Refining a Minibinder Against a Bacterial Nucleotidyl Transferase Domain Protein

The target is a bacterial protein containing a polymerase nucleotidyl transferase domain, and the sequence used may be only part of it. The site is a largely hydrophobic surface of helices, strands and loops, with charged residues at its margins. The binder is a 69-residue miniprotein.

Target sequence: MSIADIKNKLRPLFEAYGIIYAGVFGSVSRGEDLPDSDVDILVRLGKPMGMFSYMRLVHAIEDLLGRRVDMVTEKGLSKFVRPYVMPELKTIYERVMDVPILKTHLIKLNKISLTTK

Starting binder sequence: MNFREHDLLLKLYNFASSKLEGEIVEAYFEPGDDGIYILYVRDSKGKRFRFSFKQLDDPNEAKFLSIEQ

Co-folded model of the target and the binder:
């Protein structure tokens, strides 16, 4: 299973559920996965997430990939496991920053109006 | 790895349910720094609660810290 295929299939789900970052790790990231291997996914939430929405997202990803998914939030990744996950993490989704924030930053560089928070 | 975050979340939800007189009708979670989990709950009587938990060294286990309304 290729990273490119995963990206293409999952983008609409991550957008719909408000995920701001997703990456794969484990055997899929290393190119060592078997057809029945779990897919390990790390996500970053932009805001508190509904518990049933989170579970629906996991199941929807499993349905699209046809494989069991182990999903974990970045902050839910234990300190004992983190050093082994982060070096092999491969990005599959990252939300683009809001255009107003970028536009305000550019205006500030040109001495027009200051940004707000 | 032998950790499934949604399994932990179900444990926290069940604990919160056991502490409330009303039924939970809405639940949101927020993972925090240092293994902290926050569960935001609204019950059938319209009351809102904020449960805090600390994940233990075994990531499948957590202890209850506090409840706020």
């Amino acid at each position: 299973m290729s990273i490119a295929d995963i990206k293409n299939k999952l983008r609409p789900l991550f957008e719909a559920y408000g995920i701001i970052y997703a990456g794969v790790f484990g055997s899929v990231s290393r190119g060592e996965d078997l057809p029945d291997s779990d897919v390990d996914i790390l996500v970053r939430l932009g805001k508190p997430m509904g518990m049933f929405s989170y579970m629906r997202l996991v199941h929807a990803i499993e349905d699209l990939l046809g494989r069991r998914v182990d999903m974990v939030t970045e902050k839910g990744l234990s300190k004992f496991v983190r050093p082994y996950v982060m070096p092999e993490l491969k990005t599959i989704y990252e939300r683009v920053m809001d255009v107003p924030i970028l536009k305000t930053h550019l205006i500030k560089l040109n001495k027009i109006s200051l940004t707000t928070k | 790895m032998n950790f499934r975050e949604h399994d932990l979340l179900l444990k926290l939800y069940n604990f919160a349910s056991s502490k409330l007189e009303g039924e939970i009708v809405e639940a949101y979670f927020e993972p925090g720094d240092d293994g902290i989990y926050i569960l935001y709950v609204r019950d059938s009587k319209g009351k809102r609660f904020r449960f805090s938990f600390k994940q233990l060294d075994d990531p499948n286990e957590a202890k209850f810290l506090s409840i706020e309304q």

All structures and binding effects described here, however reasonable they look, come from computation and not from measurement.

The binder's first helix lies against target Met51, Phe52, Tyr54 and Met55, while its first strand runs along the target loop from Pro48 to Gly50 and on toward Lys75. Each step makes replacements in the best design so far, called the incumbent, and is judged against it.

The first step combines H6A, L8I, Y13F and F49Y. Binder His6 rests on target Tyr54 and binder Tyr13 on target Met51 and Phe52, while Leu8 and Phe49 have no steady partner. The modelled interface deteriorates. The variant has no reliable pose, so its contacts cannot be read. Losing the histidine ring or the tyrosine hydroxyl may matter, but the effects cannot be separated.

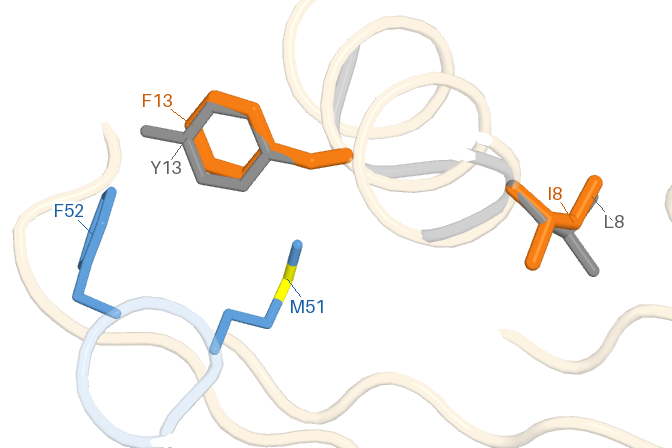
Y13F and L8I overlaid on the incumbent's pose near target Met51 and Phe52, with old side chains gray, new ones orange and target residues blue. In every panel, a dashed line is a polar contact in that particular model; a bond that most other predictions lack is treated as absent in the text.

Next come Y13I, F29M, G32Y and Y37L. Besides Tyr13, these alter binder Phe29, which sits among target Leu45, Met49, Met51, Tyr54 and Thr73. Binder Gly32 grazes target Lys75, and binder Tyr37 grazes Thr73 and Gly76. Again the modelled interface deteriorates, leaving the placement uncertain. Removing two aromatic rings from the hydrophobic patch is a plausible cause.

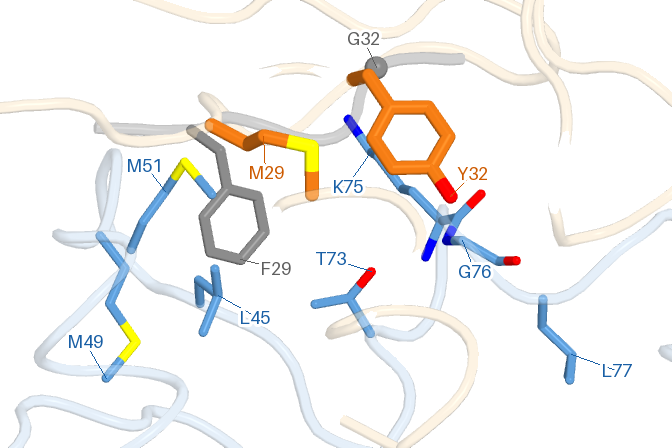
F29M and G32Y overlaid on the incumbent's pose near target Leu45, Met49, Met51, Thr73 and Lys75.

The third step makes L10G, Y13W, E30Q and D33N. Binder Leu10 covers target Met55, Tyr13 meets Met51 and Phe52, Glu30 leans on Pro48, and Asp33 forms a salt bridge with Lys75. The modelled interface deteriorates, and no dependable arrangement emerges. Glycine removes a packing side chain and tends to loosen helices, while asparagine cannot form a salt bridge; either could contribute.

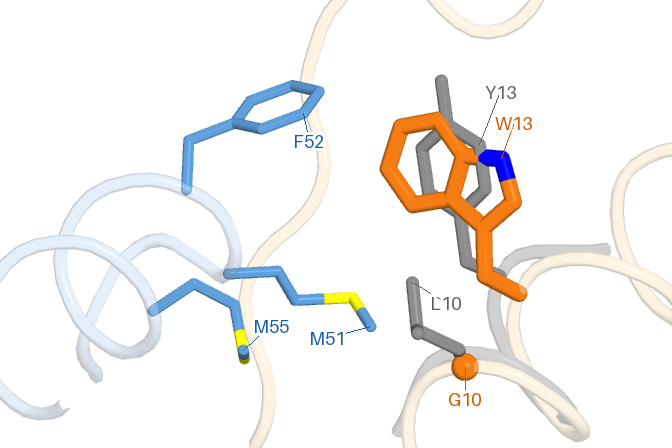
Y13W and L10G beside target Met51, Phe52 and Met55.

P31D and Y40A follow. Binder Pro31 lies against target Thr73 and Lys75, and binder Tyr40 against target Pro48. With this pair the modelled interface deteriorates and the pose is unresolved. Aspartate might seem a natural partner for Lys75, but any such attraction apparently fails to offset the loss of two rings.

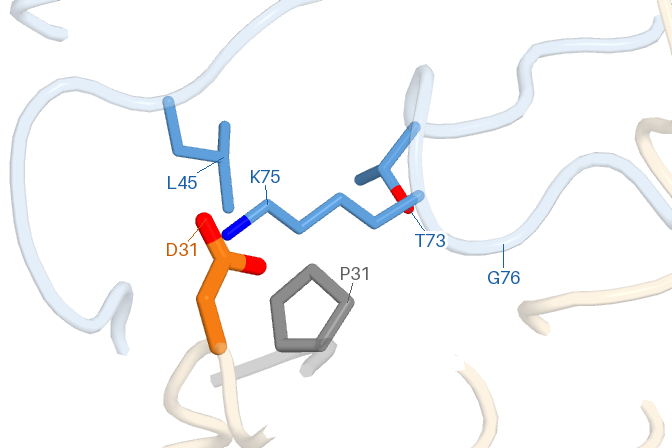
P31D overlaid on the incumbent's pose near target Thr73, Lys75 and Gly76.

F29V is then tried alone. The phenylalanine fills the hollow between target Leu45, Met49, Met51, Tyr54 and Thr73, and its backbone hydrogen-bonds to Met49. The modelled interface deteriorates, with no trustworthy pose. Valine is hydrophobic and suits a strand, but it is probably too short to fill this space.

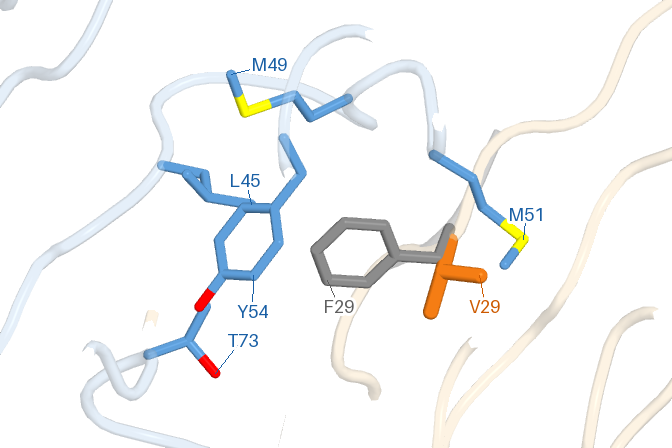
F29V overlaid on the incumbent's pose among target Leu45, Met49, Met51, Tyr54 and Thr73.

The next replacement is R4L. Binder Arg4 forms a salt bridge with target Asp70, but also lies against the like-charged target Arg68. On this change the modelled interface deteriorates, and the binder's position becomes doubtful. Leucine removes the repulsion but offers the aspartate no polar partner, which may be the greater cost.

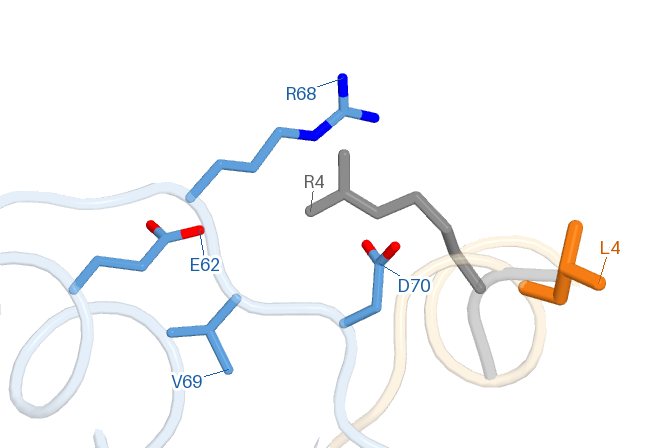
R4L overlaid on the incumbent's pose near target Arg68, Val69 and Asp70.

Y13F now returns by itself, removing only the hydroxyl from the ring that touches target Met51 and Phe52. The modelled interface deteriorates, without a reliable pose. The tyrosine shows no hydrogen bond to the target, so the contacts do not explain this preference.

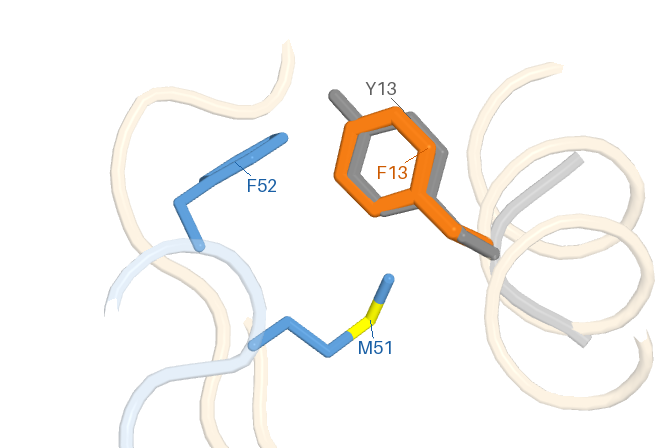
Y13F beside target Met51 and Phe52.

E30L changes the binder glutamate that leans on target Pro48. The result is that the modelled interface deteriorates, and the docking is uncertain. Leucine could in principle pack well on proline, so the reason is unclear.

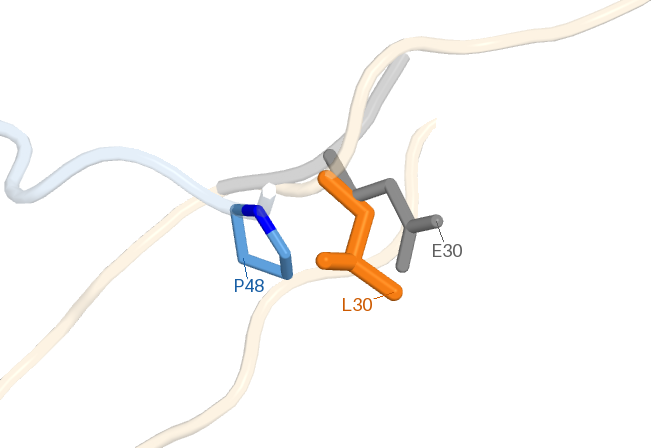
E30L overlaid on the incumbent's pose beside target Pro48.

The ninth step brings together Y28F, Q55K, D57E and P59F. Binder Tyr28 lies along target Pro48, Met49 and Gly50. Binder Gln55 and Asp57 only brush target Gly76 and Phe80, respectively, and Pro59 has no lasting contact. The modelled interface deteriorates. With no settled pose, the loss cannot be assigned to the central ring or the peripheral changes.

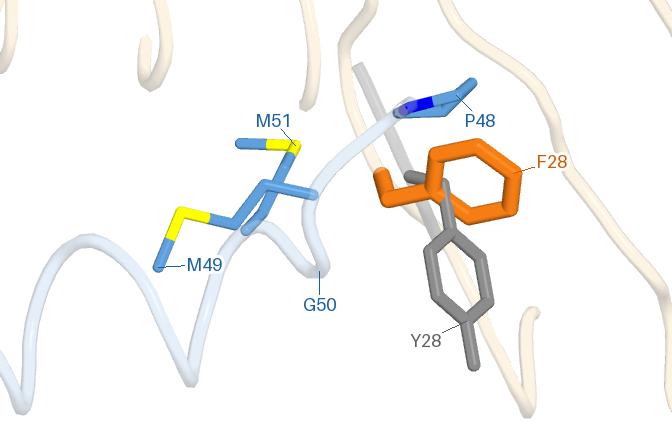
Y28F overlaid on the incumbent's pose along target Pro48 to Met51.

M1L alters the binder's first residue, which touches target Phe25. Here too the modelled interface deteriorates and the placement is unreliable. Methionine's longer, unbranched chain may reach the surface more easily than leucine.

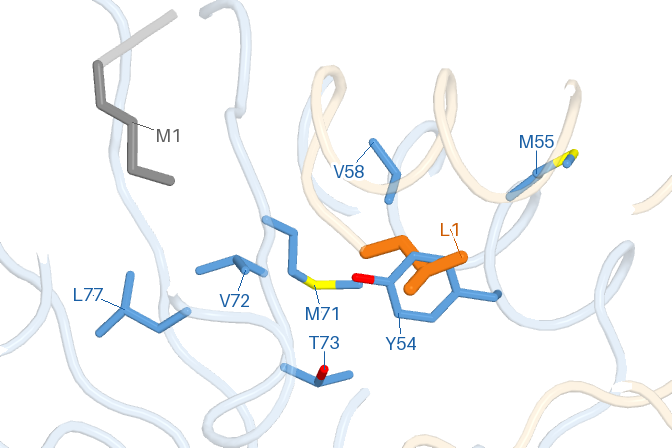
M1L overlaid on the incumbent's pose, with target residues including Tyr54, Met71, Val72 and Leu77.

Y28I replaces the binder tyrosine lying along target Pro48, Met49 and Gly50. The modelled interface improves, and this variant becomes the incumbent. Isoleucine keeps the same partners, and binder His6 gains contact with target Met55. The β-branched side chain may steady the strand whose neighboring residues, Ala27 and Phe29, hydrogen-bond to the target backbone.

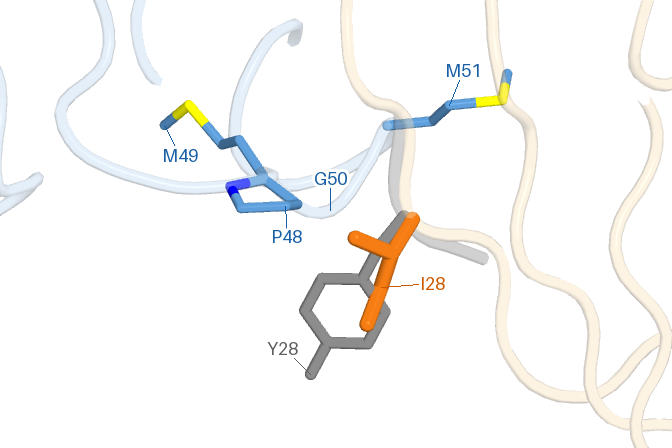
Y28I along target Pro48, Met49, Gly50 and Met51.

The next step makes Y13D, A27P, E30R and Y37D. Binder Ala27 shares a backbone hydrogen bond with target Met51; Tyr13 touches Met51 and Phe52, Glu30 touches Pro48, and Tyr37 skims Gly76. The modelled interface deteriorates sharply, and no credible pose remains. Proline lacks the amide hydrogen used in backbone pairing, and aspartate at position 13 brings charge to a nonpolar patch. Both are likely liabilities, though neither is isolated.

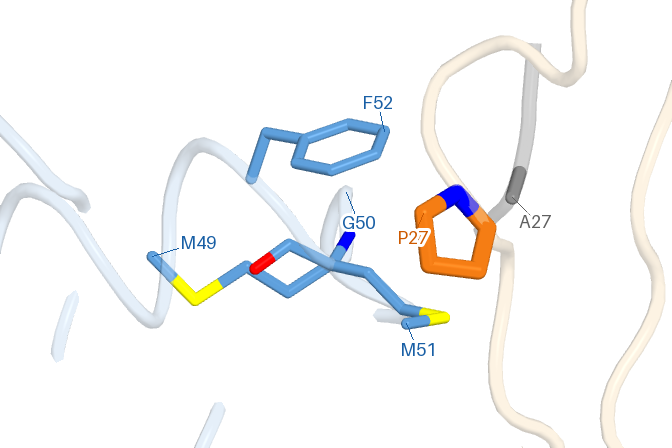
A27P overlaid on the incumbent's pose along target Met49 to Phe52.

R4H and D33E together alter the binder's salt bridges, from Arg4 to target Asp70 and from Asp33 to target Lys75. The modelled interface deteriorates greatly, with the pose left in doubt. Glutamate preserves its charge, whereas histidine is shorter than arginine and mostly neutral, making position 4 the likelier cause.

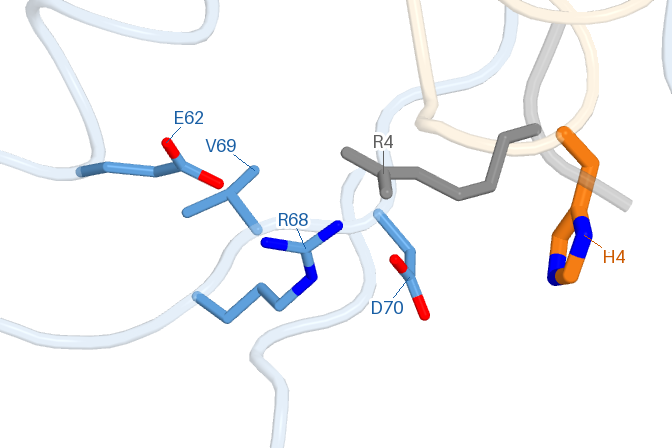
R4H, from the variant with D33E, overlaid on the incumbent's pose near target Glu62, Arg68 and Asp70.

R4H is then made alone, again removing the arginine beside target Arg68 and Asp70. Once more the modelled interface deteriorates steeply and gives no firm pose. This replacement is therefore enough to cause a large loss in the present background, perhaps because nothing makes up for the salt bridge.

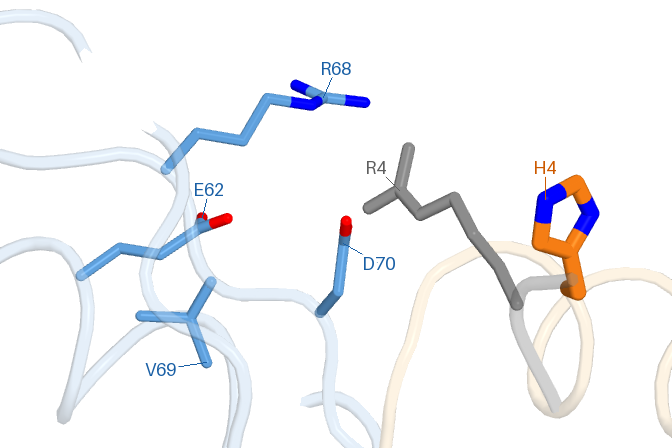
R4H overlaid on the incumbent's pose near target Arg68, Val69 and Asp70.

R4K and Y13E change the binder's partner for target Asp70 and its ring against target Met51 and Phe52. The modelled interface deteriorates markedly, without a dependable placement. Lysine keeps the positive charge, so suspicion falls on glutamate beside the hydrophobic residues, although lysine is not cleared.

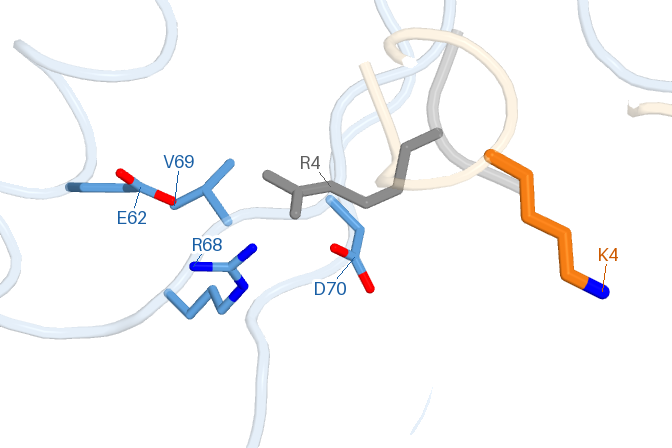
R4K overlaid on the incumbent's pose near target Glu62, Arg68 and Asp70.

The following step combines D7E, Y13F, E26D and I28Y. Binder Asp7 and Glu26 have no steady target partners, Tyr13 meets Met51 and Phe52, and Ile28 lines Pro48 to Gly50. The modelled interface deteriorates severely, and the pose is indeterminate. This fits the single replacements, since the variant repeats the unfavorable Y13F and undoes Y28I.

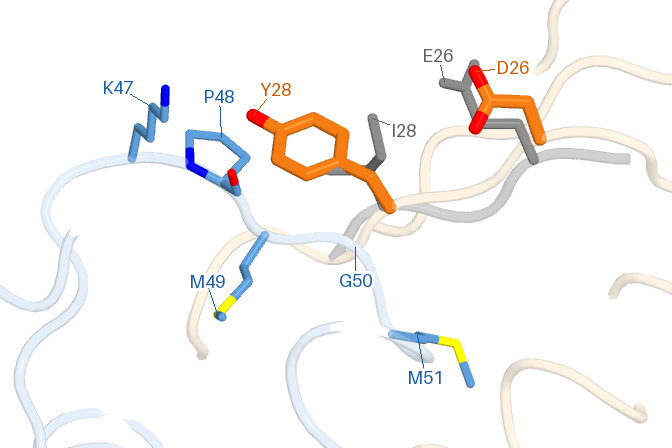
I28Y and E26D overlaid on the incumbent's pose along target Lys47 to Met51.

G32L and D33E act on adjacent binder residues: Gly32 hardly reaches target Lys75, while Asp33 pairs with its charge. The modelled interface improves greatly, and both replacements enter the incumbent. Glu33 keeps the salt bridge and also packs against the lysine. Leu32 still only grazes it, and binder His6 loses its contact with target Met55. Glutamate's extra reach may help, and leucine may stiffen the strand, but their shares are unknown.

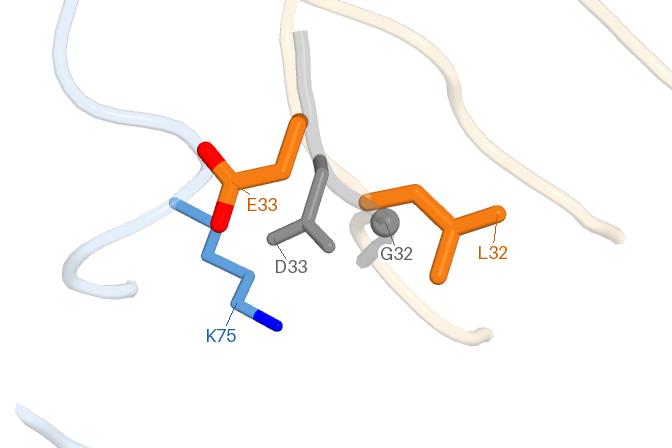
D33E and G32L beside target Lys75.

Next are F3Y, E5Q, A27E and Q55L. Binder Phe3 rests on target Val72. Glu5 touches Val72 and hydrogen-bonds to Tyr54 and Thr73, including the threonine's backbone. Ala27 both packs and pairs with Met51, and Gln55 brushes Gly76. The modelled interface deteriorates substantially, leaving no convincing pose. Glutamine may weaken the hydrogen-bond network, and glutamate at position 27 may sit poorly against methionine.

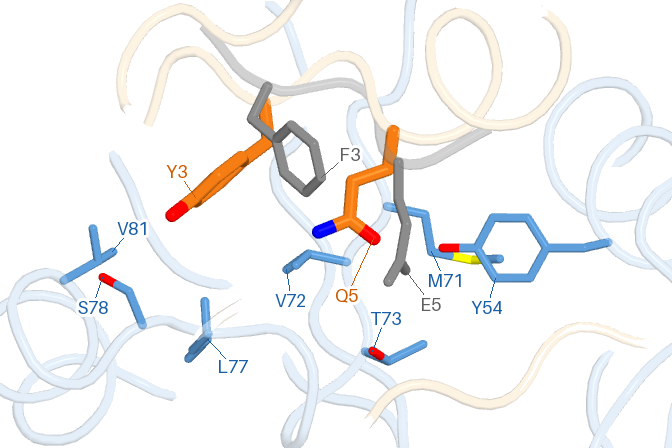
E5Q and F3Y near target Tyr54, Val72, Thr73 and Leu77.

Another step combines R4H, H6P, E21P and E23P. Binder Arg4 still bridges to target Asp70 close to Arg68, His6 rests on target Tyr54, and the loop residues Glu21 and Glu23 make no steady contact. The modelled interface improves, and all four replacements are kept. His4 packs against target Val58 and Asp70 and hydrogen-bonds to the backbone of Met71, without the like-charge encounter. Pro6 touches both Tyr54 and Met55, and binder Glu5 adds packing on Tyr54. Glu33 loses its packing on Lys75 but keeps the salt bridge, while Pro21 and Pro23 form no lasting target contacts.

R4H was strongly unfavorable alone, so context evidently matters. Proline near the start of the helix may position the preceding residues so that histidine finds new partners. The loop prolines or the inherited Leu32 and Glu33 could also be responsible.

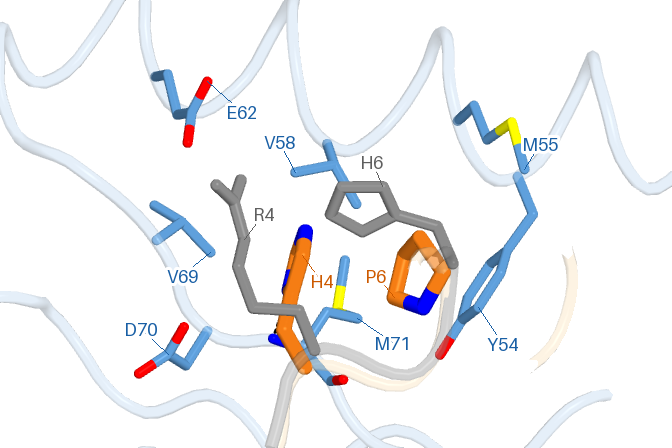
R4H and H6P near target Tyr54, Met55, Val58, Asp70 and Met71.

This incumbent is the best design overall, carrying R4H, H6P, E21P, E23P, Y28I, G32L and D33E. Its modelled interface is confidently placed and greatly improved over the start.

Final binder sequence: MNFHEPDLLLKLYNFASSKLPGPIVEAIFEPLEDGIYILYVRDSKGKRFRFSFKQLDDPNEAKFLSIEQ

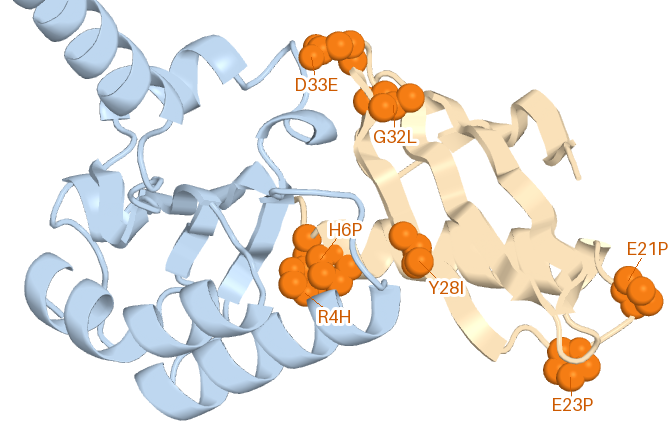
The final complex, with the target pale blue, the binder pale orange and side chains that differ from the start as orange spheres.

The predictions favor a binder that covers the target's hydrophobic patch while pairing with its exposed backbone. Binder Phe29 supplies a large ring among target Leu45, Met49, Met51, Tyr54 and Thr73, and Tyr13 covers Met51 and Phe52, with support from Leu9, Leu10 and Leu39. Positions 27 and 29 make the backbone hydrogen bonds, with a small alanine at 27 and isoleucine preferred to tyrosine between them.

At the margins, the favored design keeps binder Met1 and Phe3 against target Val72, Glu5 hydrogen-bonded to Tyr54 and Thr73, Glu30 on Pro48, and Pro31 on Thr73 and Lys75. Glu33, accompanied by Leu32, pairs with that lysine. Position 4 suits a polar side chain near target Asp70: arginine at first, and histidine only in the later combination that includes Pro6. The predictions discourage shrinking Phe29, replacing Tyr13, or putting leucine at positions 1, 4 or 30. Less directly, they argue against proline at position 27 and charge against the hydrophobic patch.